The target is a NUMOD4 domain-containing protein from Bacillus: MTNELFELWMPVKGYEGLYEVSDLGRIKRLERYVINEYGNEEILEERILNQYNGEYKTVSLYRDGKQDWISVHRIVAQAFIDNPHGKPCVNHRDLDKRNNDVRNLEWVTHKENTLHWMQARSSKIIAS

The starting design was a 64-residue minibinder: SRERLERGLDEIKEAARQVVRELGAPEELAEHFDTLLEKRAESGSIKQARRLLAAFVRKVLEQQ

Backbone model:
């Protein structure tokens, strides 16, 4: 089974009908009509978005003529993982901030995130 | 209630298995779906769980 076989797409929260996000952390722009810089209608094609590298992967999303820069791991978690306690952070369980597979993500508090990183660091020291 | 949510999620899991079975798709797709659905067990949002099922059904049909 390949990742493409299991890849499920859900609307990006707040961008329904404009963008979708997959359980593997890809983000696609949906087809729609836009007004170009010359005032003419054109079709904006469906496309997998390029992601920008920083501390976290980010994408640029457009809605109502506004550009928003949003972290991919938050987009994935908001679409696929319930957050009933309103936790502020999304943690990468394997500590690889480029791995935005939903199975690697969890909602956490700042304290929980720090504790997880410290525990993982301690386990590496003990195992070495 | 928690019991009503759990019954609703179980029904959605069974629907996913039935789709896999009826279409002859690999059983591990149902296991994958279960894993994603389990991330919703605390929310009480059957609506979001049904949206995930719809995405799953669409994907399985595309594999045929």
């Amino acid at each position: 089974m390949t990742n493409e076989l299991f890849e499920l797409w859900m609307p990006v929260k707040g961008y329904e009908g404009l963008y979708e996000v997959s359980d593997l952390g890809r983000i696609k722009r949906l087809e729609r009509y836009v007004i170009n810089e010359y005032g003419n209608e054109e079709i904006l094609e469906e496309r997998i978005l390029n992601q920008y590298n920083g501390e976290y992967k980010t994408v640029s999303l457009y809605r109502d003529g506004k550009q928003d820069w949003i972290s991919v791991h938050r987009i994935v978690a908001q679409a696929f993982i319930d957050n009933p306690h309103g936790k502020p952070c999304v943690n990468h369980r394997d500590l690889d901030k480029r791995n935005n597979d939903v199975r690697n993500l969890e909602w956490v508090t700042h304290k929980e995130n720090t504790l997880h990183w410290m525990q993982a660091r301690s386990s590496k020291i003990i195992a070495s | 209630s928690r019991e009503r949510l759990e019954r609703g999620l179980d029904e959605i899991k069974e629907a996913a298995r039935q789709v896999v079975r009826e279409l002859g798709a690999p059983e591990e797709l149902a296991e994958h779906f279960d894993t994603l659905l389990e991330k919703r067990a605390e929310s009480g949002s059957i609506k979001q769980a049904r949206r995930l099922l719809a995405a799953f059904v669409r994907k399985v049909l595309e594999q045929q």

The site combined hydrophobic target residues (Phe6, Leu8, Met10, Phe80, Ile81 and Val102) with charged ones (Asp23, Asp82, Arg93 and Arg103). The binder's second helix ran across it, from Leu29 and His32 at target Phe6, through Leu36 at Leu8 and Asp23, to Arg40 and Ser43 at Asp82. Its third helix set Leu52 against target Met10 and Phe80, and Lys59 against Leu8. All structures and outcomes here are computed predictions, with no binding measurements behind them.

## Variant 1: Arg40→Gln

With Arg40→Gln in the second helix, predicted affinity rose sharply over the start. Arginine had formed a salt bridge with target Asp82, hydrogen-bonded to the Ala79 backbone and lain against Phe80. Glutamine kept only a contact with Asp82, while binder Phe33 reached target Leu8 and binder Thr35 gained a hydrogen bond to Arg103. The smaller, neutral side chain may have let the helix settle better, though the contacts do not fully explain the gain. This became the running best.

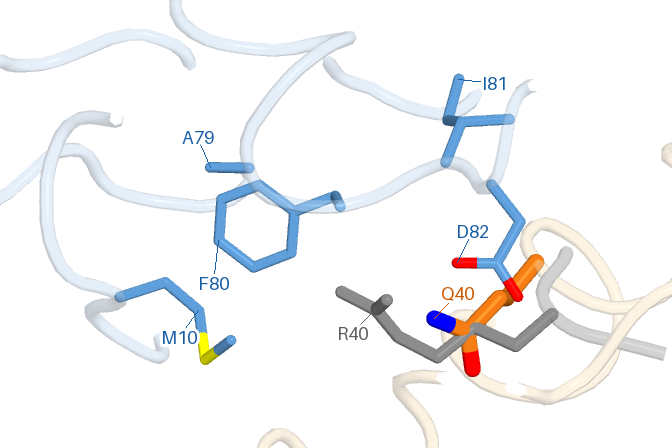
Arg40→Gln, with the old side chain in gray, the new one in orange and target residues, including Ala79, Phe80 and Asp82, in blue. In every panel, a dashed line is a polar contact in that particular model; the discussion ignores those that don't recur across predictions.

## Variant 2: Gln40→Ile

Gln40→Ile was predicted to be severely damaging, so glutamine stayed. The binder could no longer be placed reliably, leaving no new contacts to interpret. A branched, nonpolar side chain plausibly suited the surroundings of target Asp82 less well than a flexible amide.

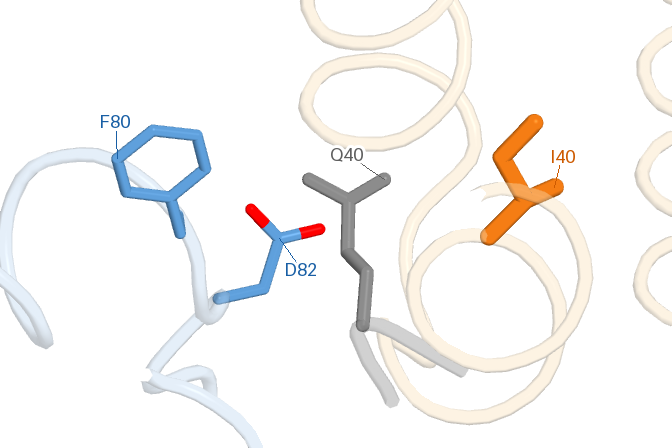
Gln40→Ile, overlaid on the earlier design's pose beside target Phe80 and Asp82.

## Variant 3: Leu29→Val/Leu36→Asp

The second-helix variant Leu29→Val/Leu36→Asp was expected to be a far weaker binder than the running best, and gave no dependable complex. Leu29 had rested on target Phe6, and Leu36 on Leu8, Asp23 and Arg103. Aspartate would remove hydrophobic surface and bring a negative charge near Asp23, but its effect cannot be separated from the shortening at position 29.

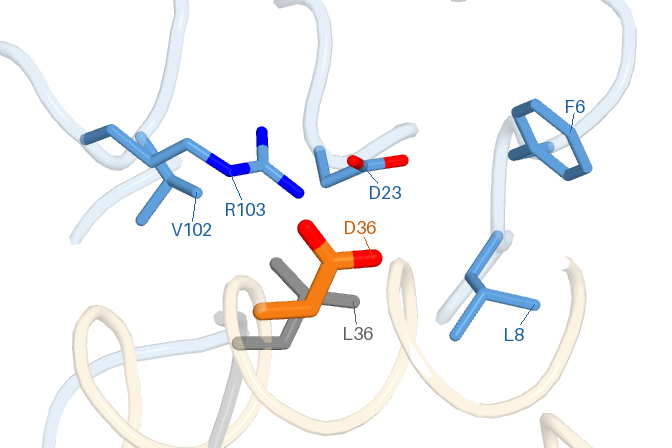
Leu36→Asp, superimposed on the earlier design's pose near target Leu8, Asp23 and Arg103.

## Variant 4: Gln48→His/Arg51→Ile

Predicted affinity fell with Gln48→His/Arg51→Ile in the third helix. Histidine exchanged glutamine's hydrogen bonds to target Asp82 for one to the Ala79 backbone, and added packing against Phe80 and Ile81. Isoleucine sat against target Met10, which arginine had only grazed. Binder Ser43 also lost its bond to the Asp82 backbone, so the added packing may not have repaid the polar losses. Neither substitution was kept.

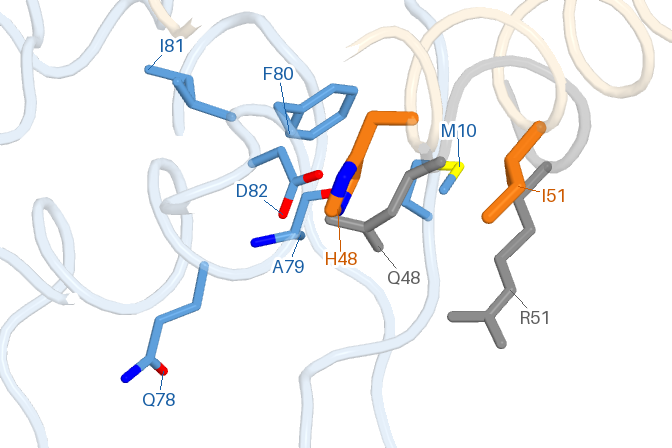
Gln48→His/Arg51→Ile with target Met10, Ala79, Phe80, Ile81 and Asp82.

## Variant 5: Leu36→Arg

On its own, Leu36→Arg had a strongly negative predicted effect, and the binder's position became uncertain. Leucine had fitted among target Leu8, Asp23 and Arg103. Arginine could in principle pair with Asp23, but its length and a positive charge so near Arg103 probably counted against it.

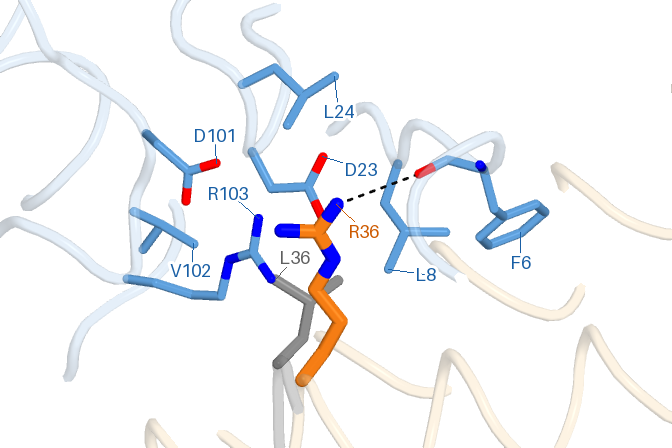
Leu36→Arg with target Leu8, Asp23, Val102 and Arg103.

## Variant 6: Phe33→Tyr/Leu36→Tyr

Phe33→Tyr/Leu36→Tyr lowered predicted affinity steeply. Both original side chains had touched target Leu8, and the variant had no trustworthy placement. Added hydroxyl groups and a bulkier residue at position 36 may have disturbed that hydrophobic contact, though the blame cannot be assigned to either tyrosine.

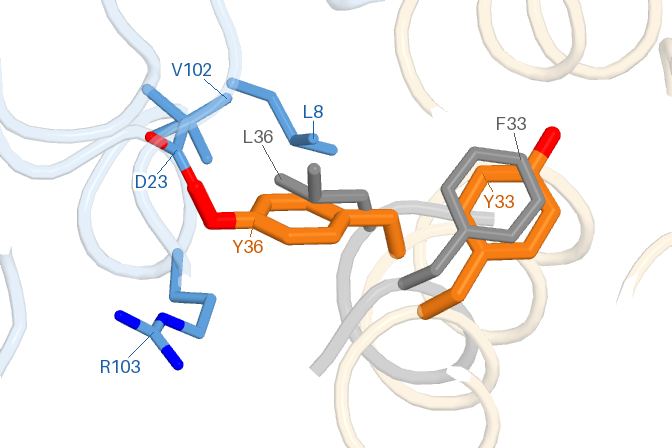
Phe33→Tyr/Leu36→Tyr with target Leu8, Asp23, Val102 and Arg103.

## Variant 7: His32→Arg

His32→Arg, in the second helix, was predicted to be highly damaging. Histidine had lain against target Phe6 while hydrogen-bonding to both Asp23 and Arg103. Arginine formed a salt bridge with Asp23 and reached Asn3 and Leu24, but put its charge close to Arg103. Binder Phe33 also left target Leu8, and binder Leu36 left Asp23. Histidine can both donate and accept hydrogen bonds, which probably suited this spot between opposite charges.

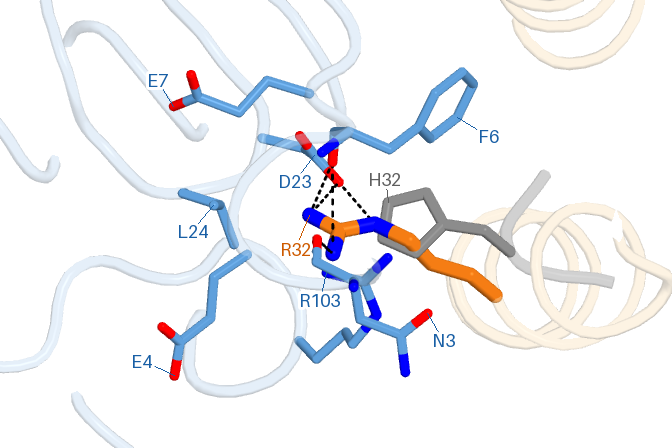
His32→Arg among target Asn3, Phe6, Asp23, Leu24 and Arg103.

## Variant 8: Ile46→Met

Ile46→Met, in the loop between the second and third helices, left predicted affinity essentially unchanged. Either side chain only brushed target Asp82, suggesting that the position contributed little to the interface. The running best kept isoleucine.

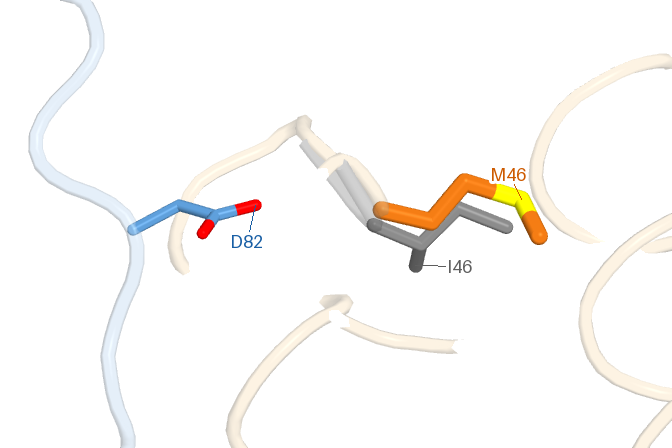
Ile46→Met near target Asp82.

## Variant 9: Lys59→Gln

The third-helix variant Lys59→Gln was expected to be a stronger binder and became the running best. Lysine had hydrogen-bonded to the target backbone at Leu5 and Glu7 and touched Phe6 and Leu8. Glutamine instead lay against Trp9 and bonded to its backbone, a role that suits an amide beside a strand.

Elsewhere, binder Phe56 met target Phe6 and binder Gln40 traded its Asp82 contact for a bond to the Phe80 backbone, although binder Phe33 and Lys39 lost some packing. The benefit may have come partly from this wider adjustment.

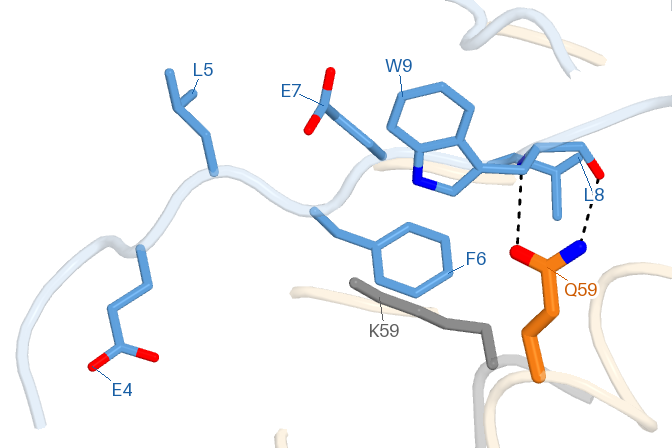
Lys59→Gln alongside the target segment from Glu4 to Trp9.

## Variant 10: Gln48→Asn

Gln48→Asn was predicted to be tolerated, with no clear gain, and was not carried forward. The shorter amide preserved the hydrogen bonds to the target backbone at Ala79 and Phe80. It lost packing against Phe80, while its own backbone bonded to Asp82, apparently an even exchange.

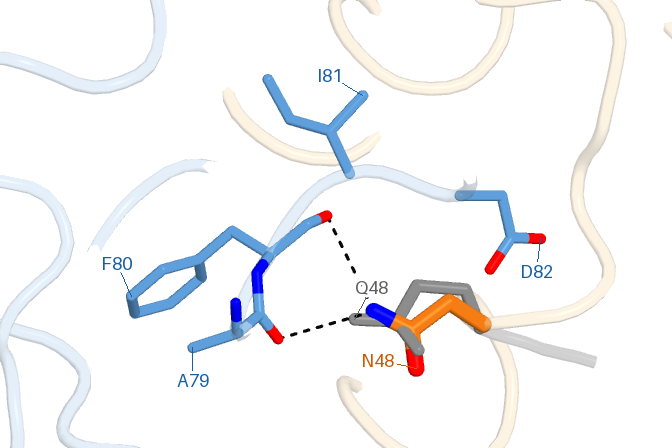
Gln48→Asn beside target Ala79, Phe80, Ile81 and Asp82.

## Variant 11: Lys39→Gln

The predicted effect of Lys39→Gln in the second helix was negative. Glutamine retained the hydrogen bond to the backbone of target Leu105 and added one to Arg93, but gave up lysine's packing against Arg103. This suggests that the hydrocarbon stretch of lysine was worth more than an additional polar contact.

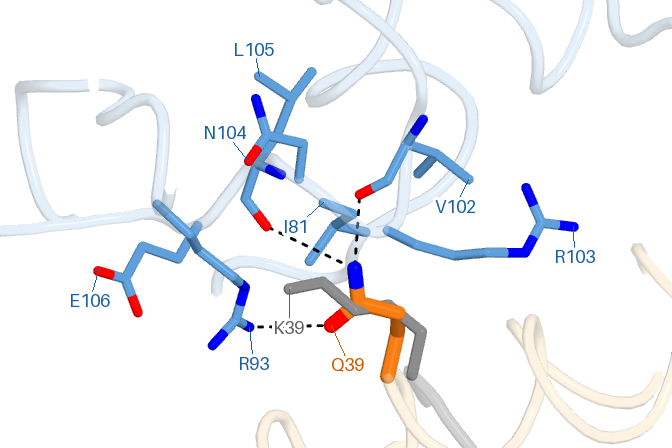
Lys39→Gln with target Arg93, Arg103 and Leu105.

## Variant 12: Leu29→Phe/Leu36→Tyr

Predicted affinity dropped heavily with Leu29→Phe/Leu36→Tyr. Phenylalanine remained against target Phe6, and tyrosine kept leucine's contacts with Leu8 and Asp23 while reaching Val102 and hydrogen-bonding to Asp23. These contacts do not explain the loss, although crowding by either larger ring is possible.

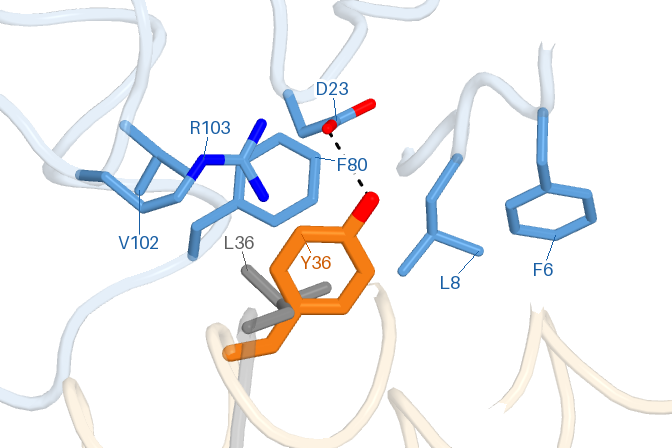
Leu36→Tyr among target Leu8, Asp23, Phe80 and Val102.

## Variant 13: Arg51→Tyr

Arg51→Tyr in the third helix had a roughly neutral predicted effect, and arginine was retained. It had rested on target Met10, which tyrosine hardly reached. Close contact from this position therefore appeared dispensable.

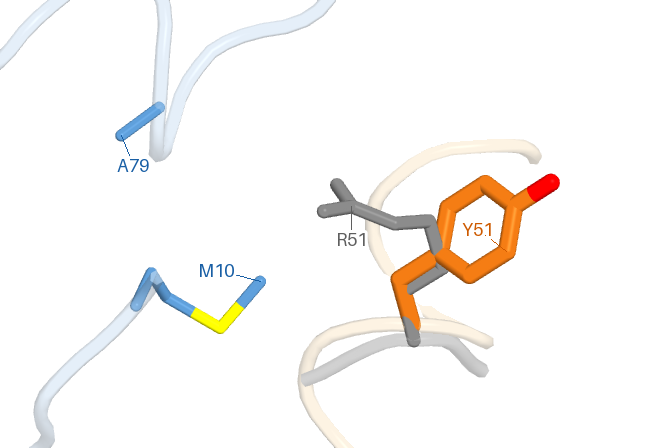
Arg51→Tyr near target Met10 and Ala79.

## Variant 14: Lys39→Asp/Gln48→Val

Lys39→Asp/Gln48→Val was expected to give a weaker binder. Aspartate formed a salt bridge with target Arg93 in place of lysine's contacts with Arg103 and Leu105. Valine lay against target Phe80 and Asp82 but could not reproduce glutamine's bonds to the Ala79 and Phe80 backbone, and binder Arg51 slipped off Met10. Either substitution could have been responsible, and both were dropped.

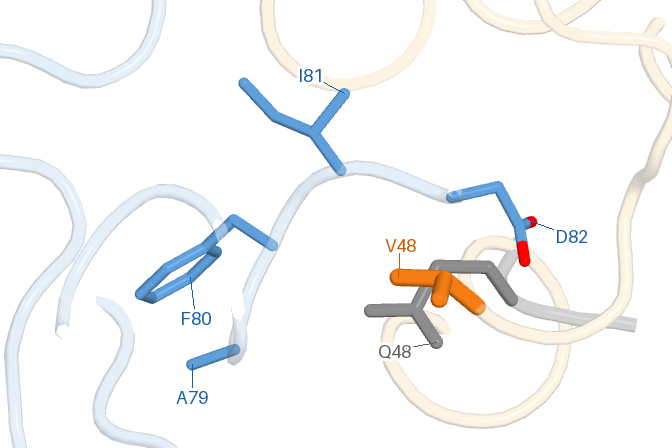
Gln48→Val beside target Ala79, Phe80 and Asp82.

## Variant 15: Ser45→Asp/Arg51→Leu

Ser45→Asp/Arg51→Leu was predicted to be very damaging. In the binder's loop, serine had hydrogen-bonded to target Asp82, whereas aspartate confronted it with another negative charge. Leucine at position 51 made only marginal contact with target Met10. Repulsion seems the likelier cause, since tyrosine had loosened the Met10 contact at no evident cost, but Ser45→Asp was not tested alone.

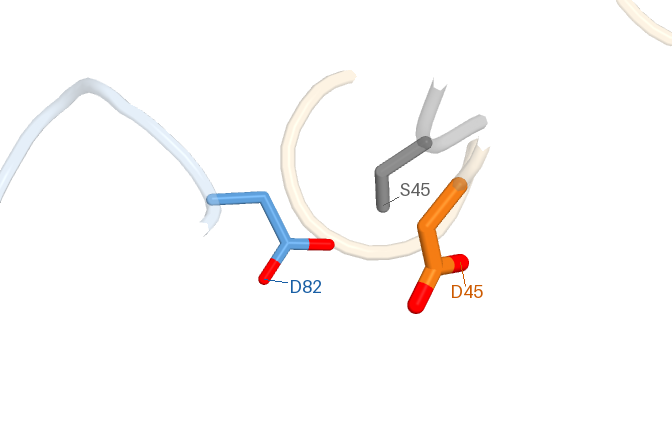
Ser45→Asp next to target Asp82.

## Variant 16: Leu36→Gln/Gln59→Val

With Leu36→Gln/Gln59→Val, predicted affinity fell far below that of the running best, and no reliable binding arrangement emerged. Glutamine put a polar group where leucine had met target Leu8 and Asp23, while valine removed the amide that had bonded to the Trp9 backbone. Both changes may have contributed.

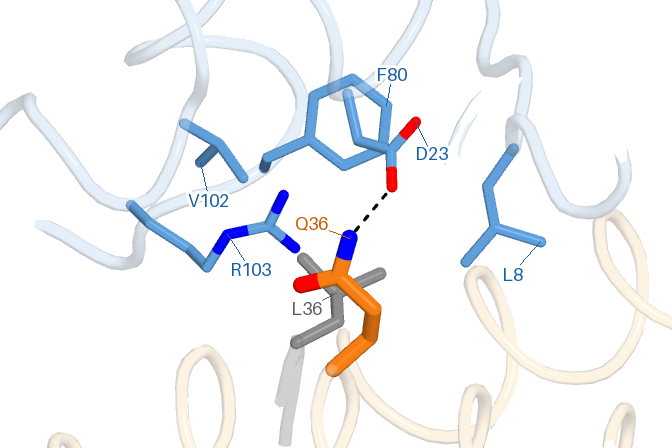
Leu36→Gln with target Leu8, Asp23, Phe80 and Arg103.

## Variant 17: Thr35→Ser/Lys39→Val

The second-helix pair Thr35→Ser/Lys39→Val was predicted to be advantageous and joined the running best. Serine preserved threonine's hydrogen bond and packing with target Arg103. Valine gave up the bond to the Leu105 backbone but nestled against Ile81 and Val102 as well as Arg103. The gain came despite binder Glu42 approaching the similarly charged target Glu106. Hydrophobic packing at position 39 is a reasonable explanation, although neither substitution was isolated.

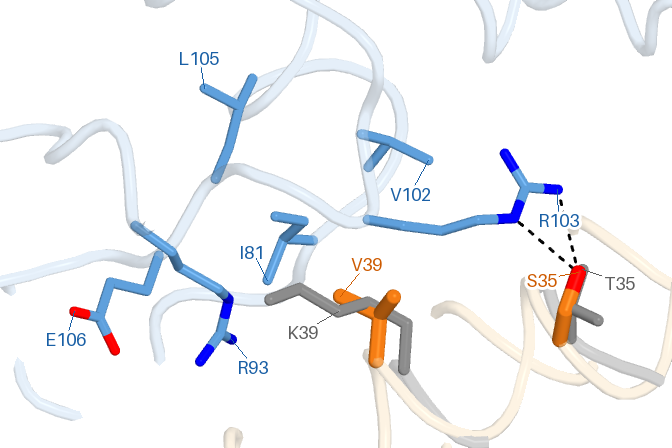
Thr35→Ser/Lys39→Val with target Ile81, Val102, Arg103 and Leu105.

## Variant 18: Leu36→Arg

Applied to the new running best, Leu36→Arg lowered predicted affinity. Leucine now rested against target Phe80, whereas arginine reached Asp23, Val102 and Arg103. It formed a salt bridge with Asp23 but sat near the positive charge of Arg103, and binder His32 lost its hydrogen bond to that residue. Those costs appeared to outweigh the new ion pair.

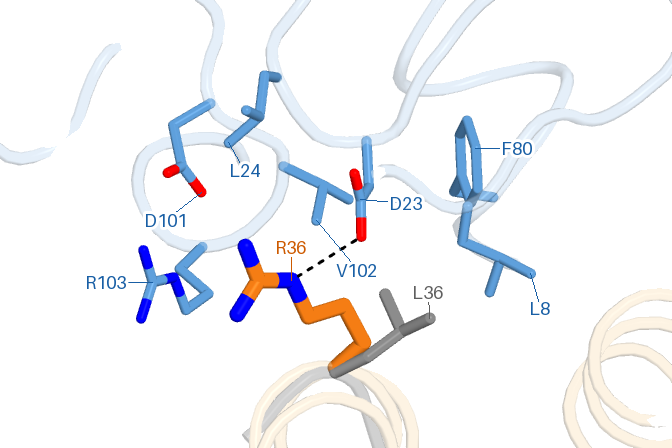
Leu36→Arg among target Asp23, Phe80, Val102 and Arg103.

## Variant 19: Ser35→Glu

Ser35→Glu had a negative predicted effect, so serine remained. Glutamate replaced serine's hydrogen bond and close packing against target Arg103 with a salt bridge. That attraction may have been too small to pay for restraining a longer side chain and stripping water from its charge.

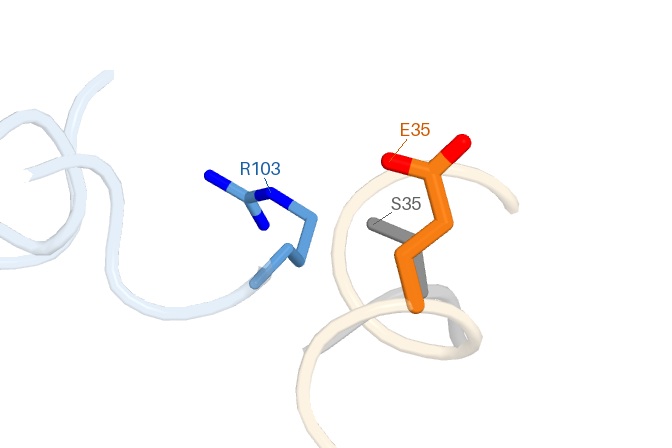
Ser35→Glu beside target Arg103.

## The resulting design and the target's preferences

The best design overall was variant 17: SRERLERGLDEIKEAARQVVRELGAPEELAEHFDSLLEVQAESGSIKQARRLLAAFVRQVLEQQ

It carried Thr35→Ser/Lys39→Val/Arg40→Gln/Lys59→Gln, had a confidently modelled interface and was expected to be a much stronger binder than the start.

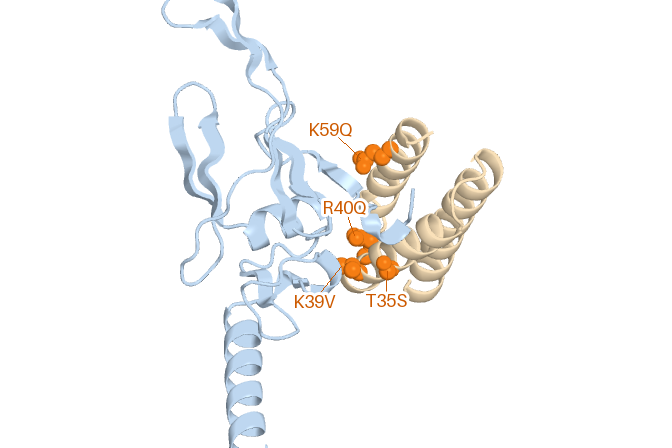
The final complex, with the target in pale blue, the binder in pale orange and side chains that differ from the start as orange spheres.

Along the binder's second helix, the predictions favored moderately sized side chains: histidine at 32 between target Asp23 and Arg103, leucine at 36 near Leu8 or Phe80, and a small hydroxyl residue at 35 together with valine at 39 against Ile81, Val102 and Arg103. Every variant that replaced Leu36 fared worse, although only arginine was tried alone. Binder Leu29, Phe56 and Val60 covered target Phe6, and Leu52 spanned Leu8, Met10 and Phe80, but their individual contributions were untested.

Near the target's backbone and Asp82, the predictions favored neutral polar groups: glutamine at 40 and 59, either amide at 48, and probably serine at 45. Binder positions 46 and 51 allowed some variation.

They argued against isoleucine at 40 and, less directly, against aromatic bulk at 36 or an acid at 45. Above all, they disfavored trading a good fit for a salt bridge. Designs with arginine at 32, 36 or 40, glutamate at 35 or aspartate at 39 could pair with a target charge, yet each was predicted to bind more weakly than its counterpart without that pair.